# Binder edits against a peptidase S24/S26A/S26B/S26C domain-containing protein

The target was a peptidase S24/S26A/S26B/S26C domain-containing protein from unclassified Oscillospiraceae.

Target sequence (possibly a single domain): MVKAIPTDEYFSLVREQLSVQGKAFVRVTGNSMQPLLYHLRDGAVIVPPAKIRVGDIVLYDRQNGRFALHRVIWKGKTSFKMAGDNQYYIDKNLNYDQIVGVVSEIERKGKRISCNSFGLRLYSFWVIVITGPRIFIHKAAAKIKSIMFHSGGKAKKGDQ

Starting minibinder: GPIFTAEDRREIMERLKAQGKPLSPEEQALIQELSAEFEERVKQGPPTVEELRRAVRFNRITPPFNPNFQVVFWVKV

Here is the predicted structure of the unmutated complex.
């Protein structure tokens, strides 16, 4: 039996904090929300989930011992999709019941900015628009680089 | 360093002396001291589950009169 303690209790503490004060602060670790939110520099205030909107950033319980803090890019009747702003894949078929909270403010470079501000609403619109093209370009560039590495390997062989 | 202890600062000063509604200066000082302790601790790295449990419990006892305190959770992406 897996030890039931650190991961499950961590998630229950986040939920308890939300119930106690109606908000919780999360420190971002990792790079998936760049350039908006940087590893250890920035964070976000989450509030209990309500009706989510495309463009919202959500704290999602993957139910595999991990949270994700990513942007809603599409919502359907029974499921939604999200992606990190700097992520090169889309999380699909996500369950609304697994949303732990929604970001109401970010703390960026020590300053709190409402997610309802005009600047962040405009930023989120553009991020959503460029999500598909950004992923496509990234995958195309990786394929081109792989082809060039294979050709370069032949050149080195010729030096013998 | 340790988060709170000394019997969680004597059970957070006997539950802020049985919830007197204007907090005494002593109670206010304790709240500020414990808040600062947690803020300094989280600068050093991610808090443990035990430290978070104590911070959330502190938040439960010190109701909305301490708006500047925040429990800091670390989210891996």
């Amino acid at each position: 039996m897996v030890k039931a303690i650190p991961t499950d209790e961590y998630f229950s503490l986040v939920r308890e904090q939300l119930s106690v004060q109606g908000k919780a602060f999360v420190r971002v670790t990792g790079n998936s929300m760049q350039p908006l939110l940087y590893h250890l520099r920035d964070g976000a205030v989450i509030v209990p989930p309500a009706k989510i909107r495309v463009g919202d950033i959500v704290l999602y319980d993957r139910q595999n011992g991990r949270f994700a803090l990513h942007r809603v890019i599409w919502k359907g009747k029974t499921s939604f999709k999200m992606a990190g702003d700097n992520q090169y894949y889309i999380d699909k078929n996500l369950n609304y019941d697994q949303i732990v909270g929604v970001v109401s403010e970010i703390e960026r470079k020590g300053k709190r900015i409402s997610c309802n501000s005009f600047g962040l609403r405009l930023y989120s619109f553009w991020v959503i628009v460029i999500t598909g093209p950004r992923i496509f370009i990234h995958k195309a560039a990786a394929k081109i680089k792989s082809i060039m590495f294979h050709s370069g390997g032949k050149a080195k062989k010729g030096d013998q | 360093g340790p988060i709170f202890t000394a019997e969680d600062r004597r059970e957070i000063m006997e539950r802020l002396k049985a919830q007197g509604k204007p907090l005494s200066p002593e109670e206010q000082a304790l709240i500020q001291e414990l808040s600062a302790e947690f803020e300094e601790r989280v600068k050093q790295g991610p808090p443990t589950v035990e430290e978070l449990r104590r911070a959330v419990r502190f938040n439960r006892i010190t109701p909305p009169f301490n708006p500047n305190f925040q429990v800091v959770f670390w989210v891996k992406v």

All structures and binding outcomes here were computed predictions, not measurements.

## The strand, its flanking loops and the second helix

The Phe69Asn + Val71Ile + Lys76Met variant was dropped, with far worse predicted binding than the starting design, the first incumbent. In the binder's loop, Phe69 had grazed target Gln21 and Val71 had rested on target Gln17, while strand residue Lys76 had made a backbone hydrogen bond to target Thr29. The variant could not be placed reliably, and no single edit could be blamed.

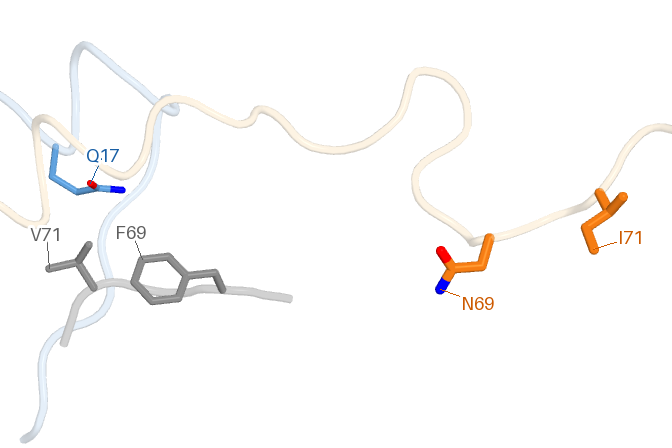
Val71Ile and Phe69Asn overlaid on the earlier pose near target Gln17, with old side chains gray, new ones orange and target residues blue. The close-ups each come from a single predicted structure, whose polar contacts are dashed; some don't hold up in repeat predictions, and the text doesn't count them.

In terms of predicted binding, Asn59Asp made the binder far inferior to the incumbent. Asn59, on the binder's second helix, had hydrogen-bonded to target Gln17 and Gln21. Aspartate keeps the shape but trades a hydrogen-bond donor for a negative charge, which may explain why no dependable complex emerged.

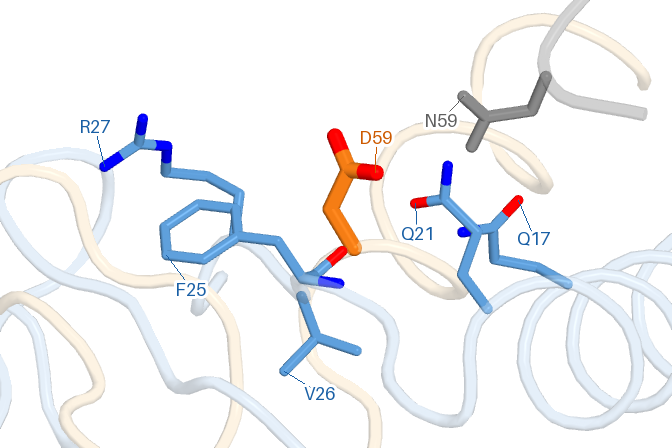
Asn59Asp overlaid on the earlier pose, with target Gln17 and Gln21.

After Val75Thr, the binder was predicted to hold the target far more loosely than the incumbent did, and its pose became uncertain. Binder Val75 had paired through its backbone with target Arg27 and Thr29 while packing against target Val26, Leu59 and Phe67. Threonine replaces one methyl with a hydroxyl, probably a costly group to bury among such nonpolar neighbors.

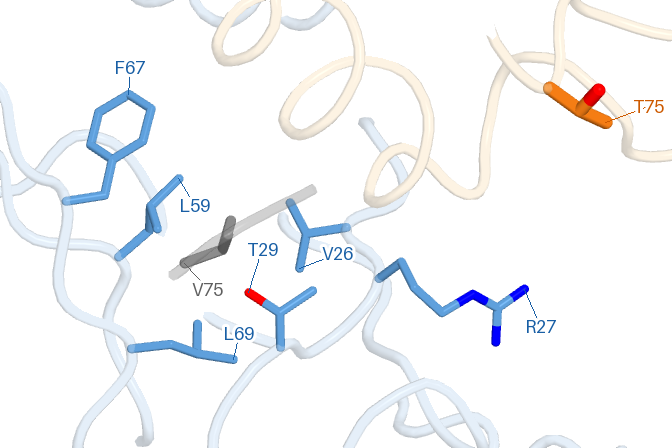
Val75Thr set on the earlier pose among target Val26, Leu59 and Phe67.

The short version for Leu52Phe + Arg53Ala + Val56Phe: far worse expected binding. These positions on the binder's second helix faced a target helix, with Leu52 on Tyr10, Val56 on Glu16, and Arg53 lying against Leu13 and salt-bridged to Glu9. Alanine cannot make that bridge, and the rings may have crowded the helices, but no reliable pose was available to tell.

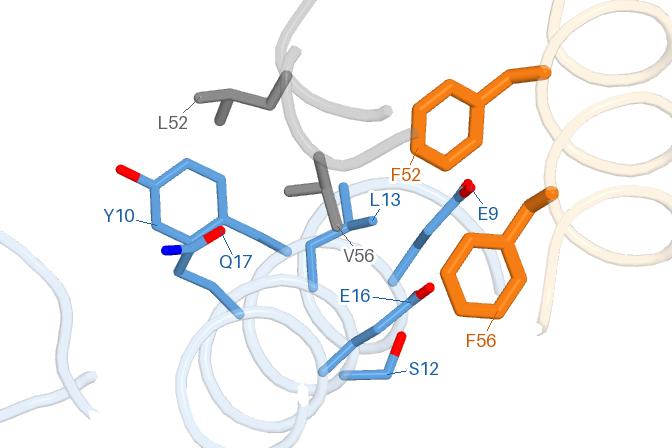
Val56Phe and Leu52Phe on the earlier pose, facing target Tyr10, Leu13 and Glu16.

The Val77His variant was dropped, as it was expected to bind far worse and had no convincing pose. Val77, the binder's C-terminal residue, had extended the backbone pairing with target Thr29 and tucked against target Gly30 and Ser32. A larger, polar ring presumably fitted that spot poorly.

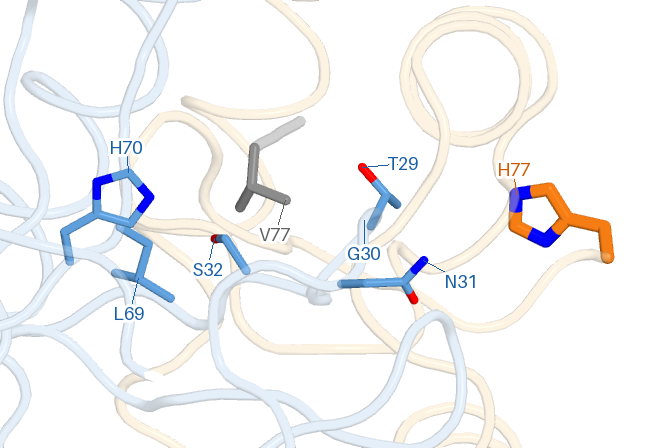
Val77His superimposed on the earlier pose beside target Thr29, Gly30 and Ser32.

For computed target binding, Arg53Met + Phe73Val + Val75Leu left the binder far below the incumbent. Phe73, on the binder's strand, had nestled among target Tyr10, Leu13, Val14, Gln17 and Ala24, a space valine would fill poorly. Methionine also gave up the charge facing target Glu9, and leucine reshaped the side chain facing target Val26. Any of these could have unsettled the complex.

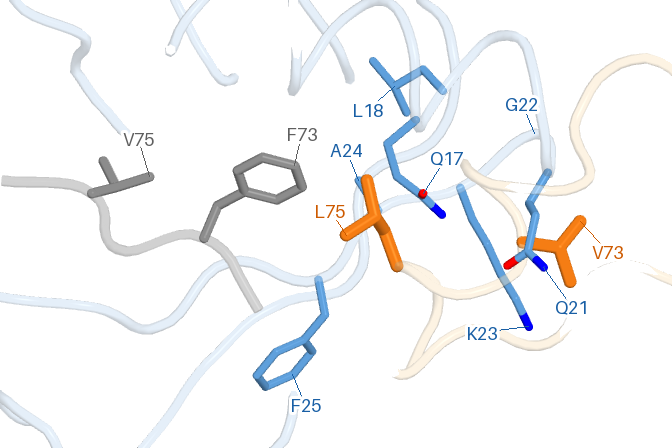
Val75Leu and Phe73Val overlaid on the earlier pose, with target Gln17, Ala24 and Phe25.

After Asn59Gln + Val75Tyr + Val77Thr, the modelled grip was far looser than the incumbent's, with no trustworthy placement. Glutamine lengthened the amide that had reached target Gln17 and Gln21, tyrosine brought bulk to the site by target Phe67, and threonine made the binder's tip more polar. Their effects could not be separated.

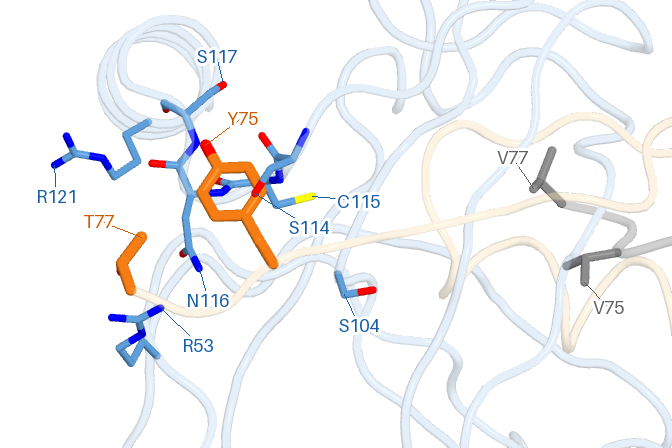
Val75Tyr and Val77Thr laid onto the earlier pose, with target Ser114, Cys115 and Asn116.

The short version for Asn59Gln + Lys76Arg + Val77Ala: predicted to bind much more weakly, again with an uncertain pose. Besides lengthening the helix amide, the edits kept a positive charge at binder position 76 and trimmed the side chain against target Gly30 and Ser32. Lost packing was one plausible cause.

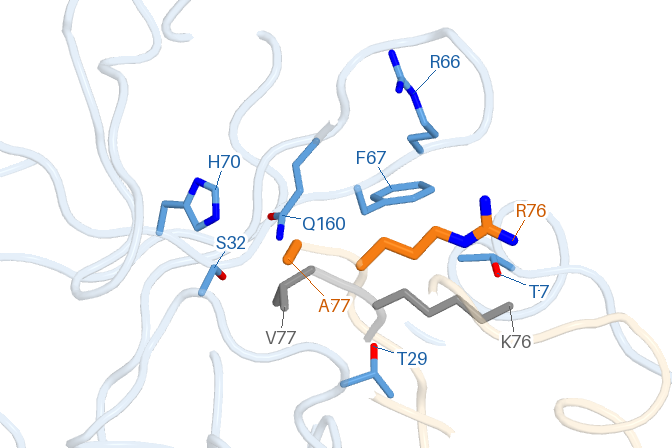
Val77Ala and Lys76Arg with target Thr29, Ser32 and Arg66.

The Gln70Glu + Lys76Glu variant was a keeper, predicted to bind better, and became the incumbent. In the binder's loop, Glu70 still lay on target Phe25 and turned the former hydrogen bond with target Arg112 into a salt bridge. Glu76 kept the backbone bond to target Thr29 and added a salt bridge with target Arg66. Matching acids to these arginines probably helped, though neither edit was tested alone.

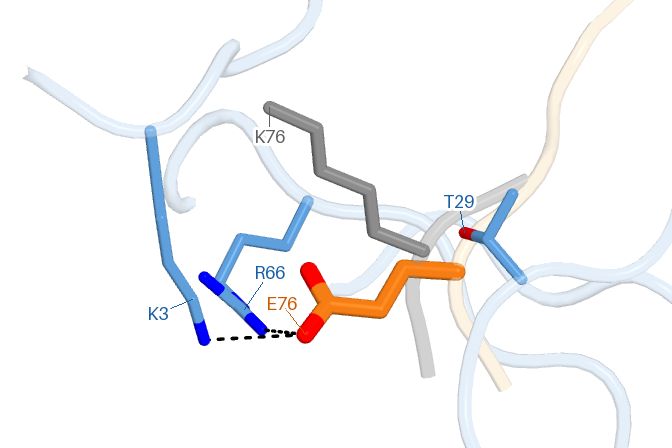
Lys76Glu with target Lys3, Thr29 and Arg66.

In terms of modelled binding, Val77Gly made the binder far inferior to the new incumbent, in which Val77 touched target Val28, Gly30, Asn31, Ser32 and Leu69. Glycine offers no side chain to pack and loosens the backbone, either of which could explain why the variant found no secure pose.

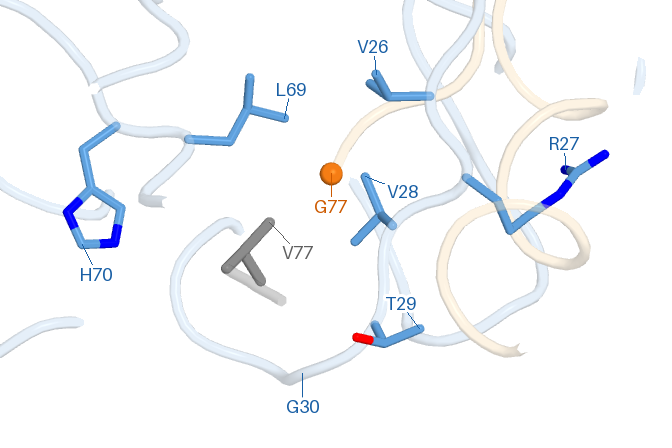
Val77Gly overlaid on the earlier pose near target Val28, Gly30 and Leu69.

## The helix face and nearby loops

After Val56Met, the binder was predicted to hold the target more tightly than the incumbent did, and the edit was carried forward. Methionine touched the same target residues as valine: Leu13, Glu16 and Gln17. Nearby, binder Val49 and Leu52 gained packing on target Leu13, and binder Arg53 on target Glu9, although binder Asn59 lost a hydrogen bond to target Gln21. The flexible, helix-friendly side chain may have let the helices settle together.

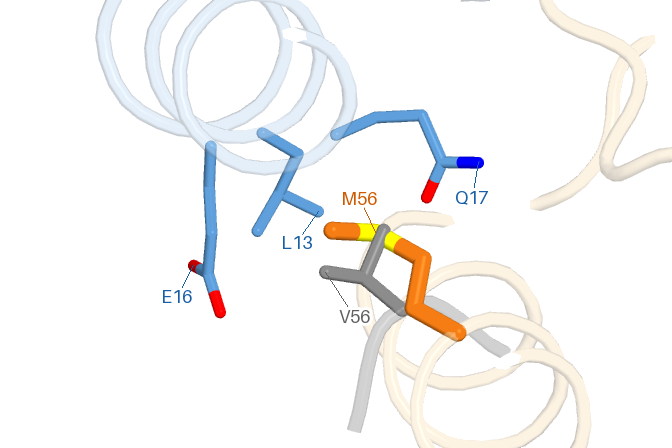
Val56Met against target Leu13, Glu16 and Gln17.

The short version for Pro46Asp + Glu70Ala: far worse predicted binding, without a credible pose. Binder loop residue Pro46 had packed on target Val2 and Ala4, which offer a charged aspartate little. Alanine also removed the acid paired with target Arg112, so either loss might have mattered.

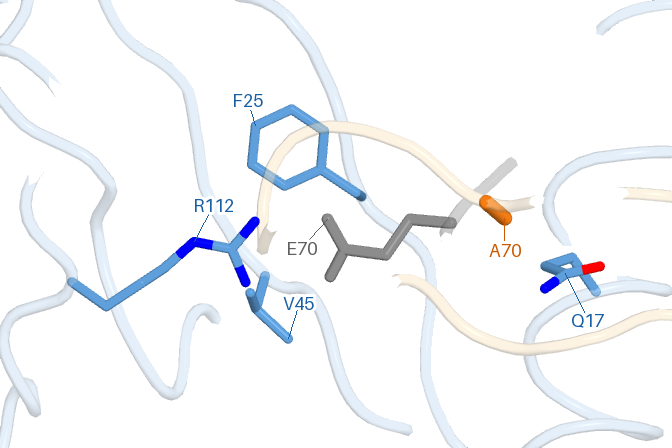
Glu70Ala set on the earlier pose, with target Phe25 and Arg112.

The Leu52Phe + Arg53Ile variant was dropped, with far worse predicted binding and an unresolved placement. Binder Leu52 had packed on target Tyr10 and Leu13, and binder Arg53 had bridged to target Glu9. Every variant lacking that arginine fared badly, which suggested the bridge mattered, but each also carried other edits.

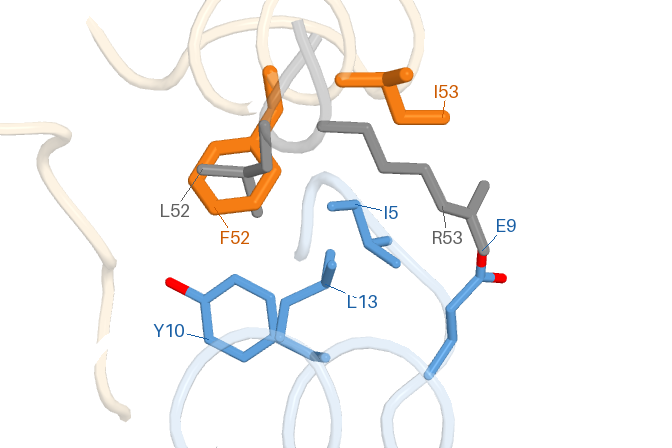
Leu52Phe and Arg53Ile with target Glu9, Tyr10 and Leu13.

## The strand and the surrounding loops

For expected target binding, Asn59Leu + Phe73Leu + Val77Ile put the binder far behind the incumbent. Leucine at binder position 59 could not supply the side-chain hydrogen bond to target Gln17, and at 73 it replaced the ring seated by target Tyr10 and Val14. Isoleucine slightly enlarged the binder's tip. With no reliable complex, the cause stayed open.

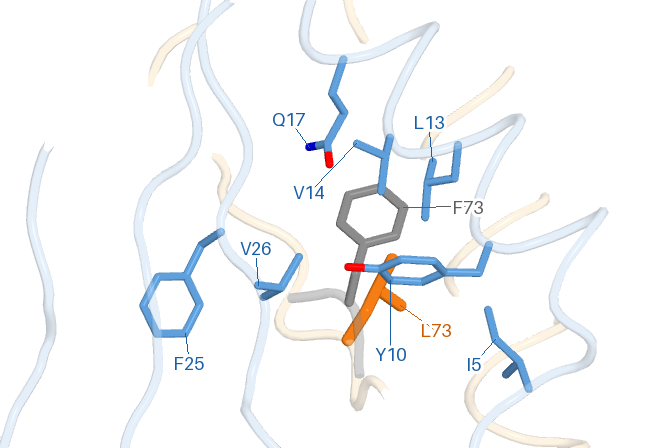
Phe73Leu among target Tyr10, Leu13, Val14 and Gln17.

After Pro47Leu, the binder was expected to hold on more loosely than the incumbent did. The binder's loop proline had only brushed target Tyr10, and leucine only brushed target Ile5. Binder Phe73 gained packing on target Val26, but binder Asn59 and Val71 lost their hydrogen bond and packing, respectively, with target Gln17. Proline's rigidity may have helped position the neighboring helix.

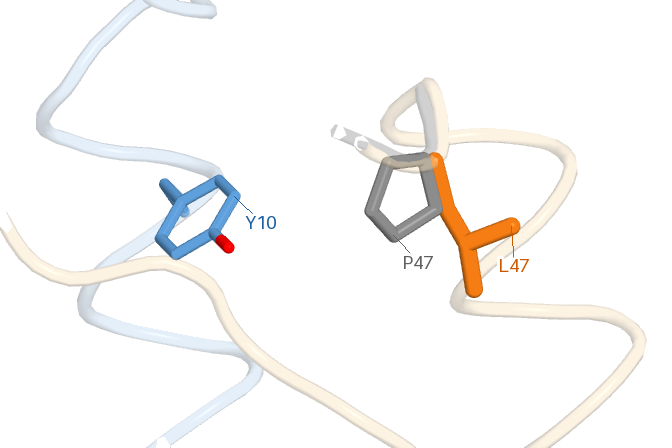
Pro47Leu near target Tyr10.

The short version for Phe65Tyr + Trp74Tyr + Val77Ile: better predicted binding, so all three edits were kept. Binder loop position 65 had no persistent target contact before or after. On the strand, Tyr74 gave up tryptophan's packing on target Val2 and Thr29, stayed against Arg27 and Leu40, and added a hydrogen bond to Arg27. Binder Ile77 exchanged contacts with target Asn31 and Ser32 for one with the more hydrophobic Met33.

Binder Val42 also gained a backbone hydrogen bond to target Arg27, and binder Val72 packed against that arginine. No edit could be credited alone, but the result suggested that isoleucine had not been the main problem alongside Asn59Leu + Phe73Leu.

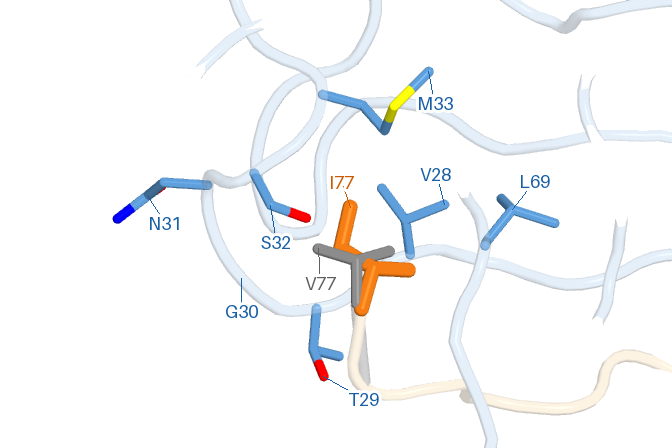
Val77Ile with target Val28, Gly30, Met33 and Leu69.

## What the predictions favor

The best design carried Val56Met + Phe65Tyr + Gln70Glu + Trp74Tyr + Lys76Glu + Val77Ile. It had a confidently modelled interface and was predicted to bind far better than the start.

Its sequence: GPIFTAEDRREIMERLKAQGKPLSPEEQALIQELSAEFEERVKQGPPTVEELRRAMRFNRITPPYNPNFEVVFYVEI

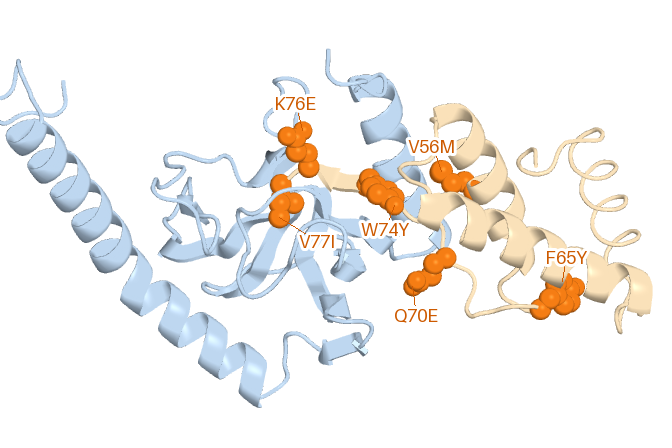
The whole final complex, with the target pale blue, the binder pale orange and side chains that differ from the start as orange spheres.

The predictions favored a binder strand paired with target Phe25, Arg27 and Thr29 and anchored by nonpolar side chains: phenylalanine at binder position 73, valine at 75, and valine or isoleucine at 77. Around it, they favored glutamates at 70 and 76 facing target Arg112 and Arg66, and tyrosine at 74 beside target Arg27, though these came only in combinations.

On the binder's second helix, they favored methionine at 56 against target Leu13 and a neutral asparagine at 59 beside target Gln17. Leu52 and the salt bridges from binder Arg53 and Arg60 to target Glu9 and Glu16 remained in place.

The clearest edits to avoid were aspartate at binder position 59, threonine at 75, histidine or glycine at 77 and, less severely, leucine in place of Pro47. Shrinking Phe73, putting phenylalanine at 52 or removing Arg53 also looked unfavorable, but only in variants with other edits.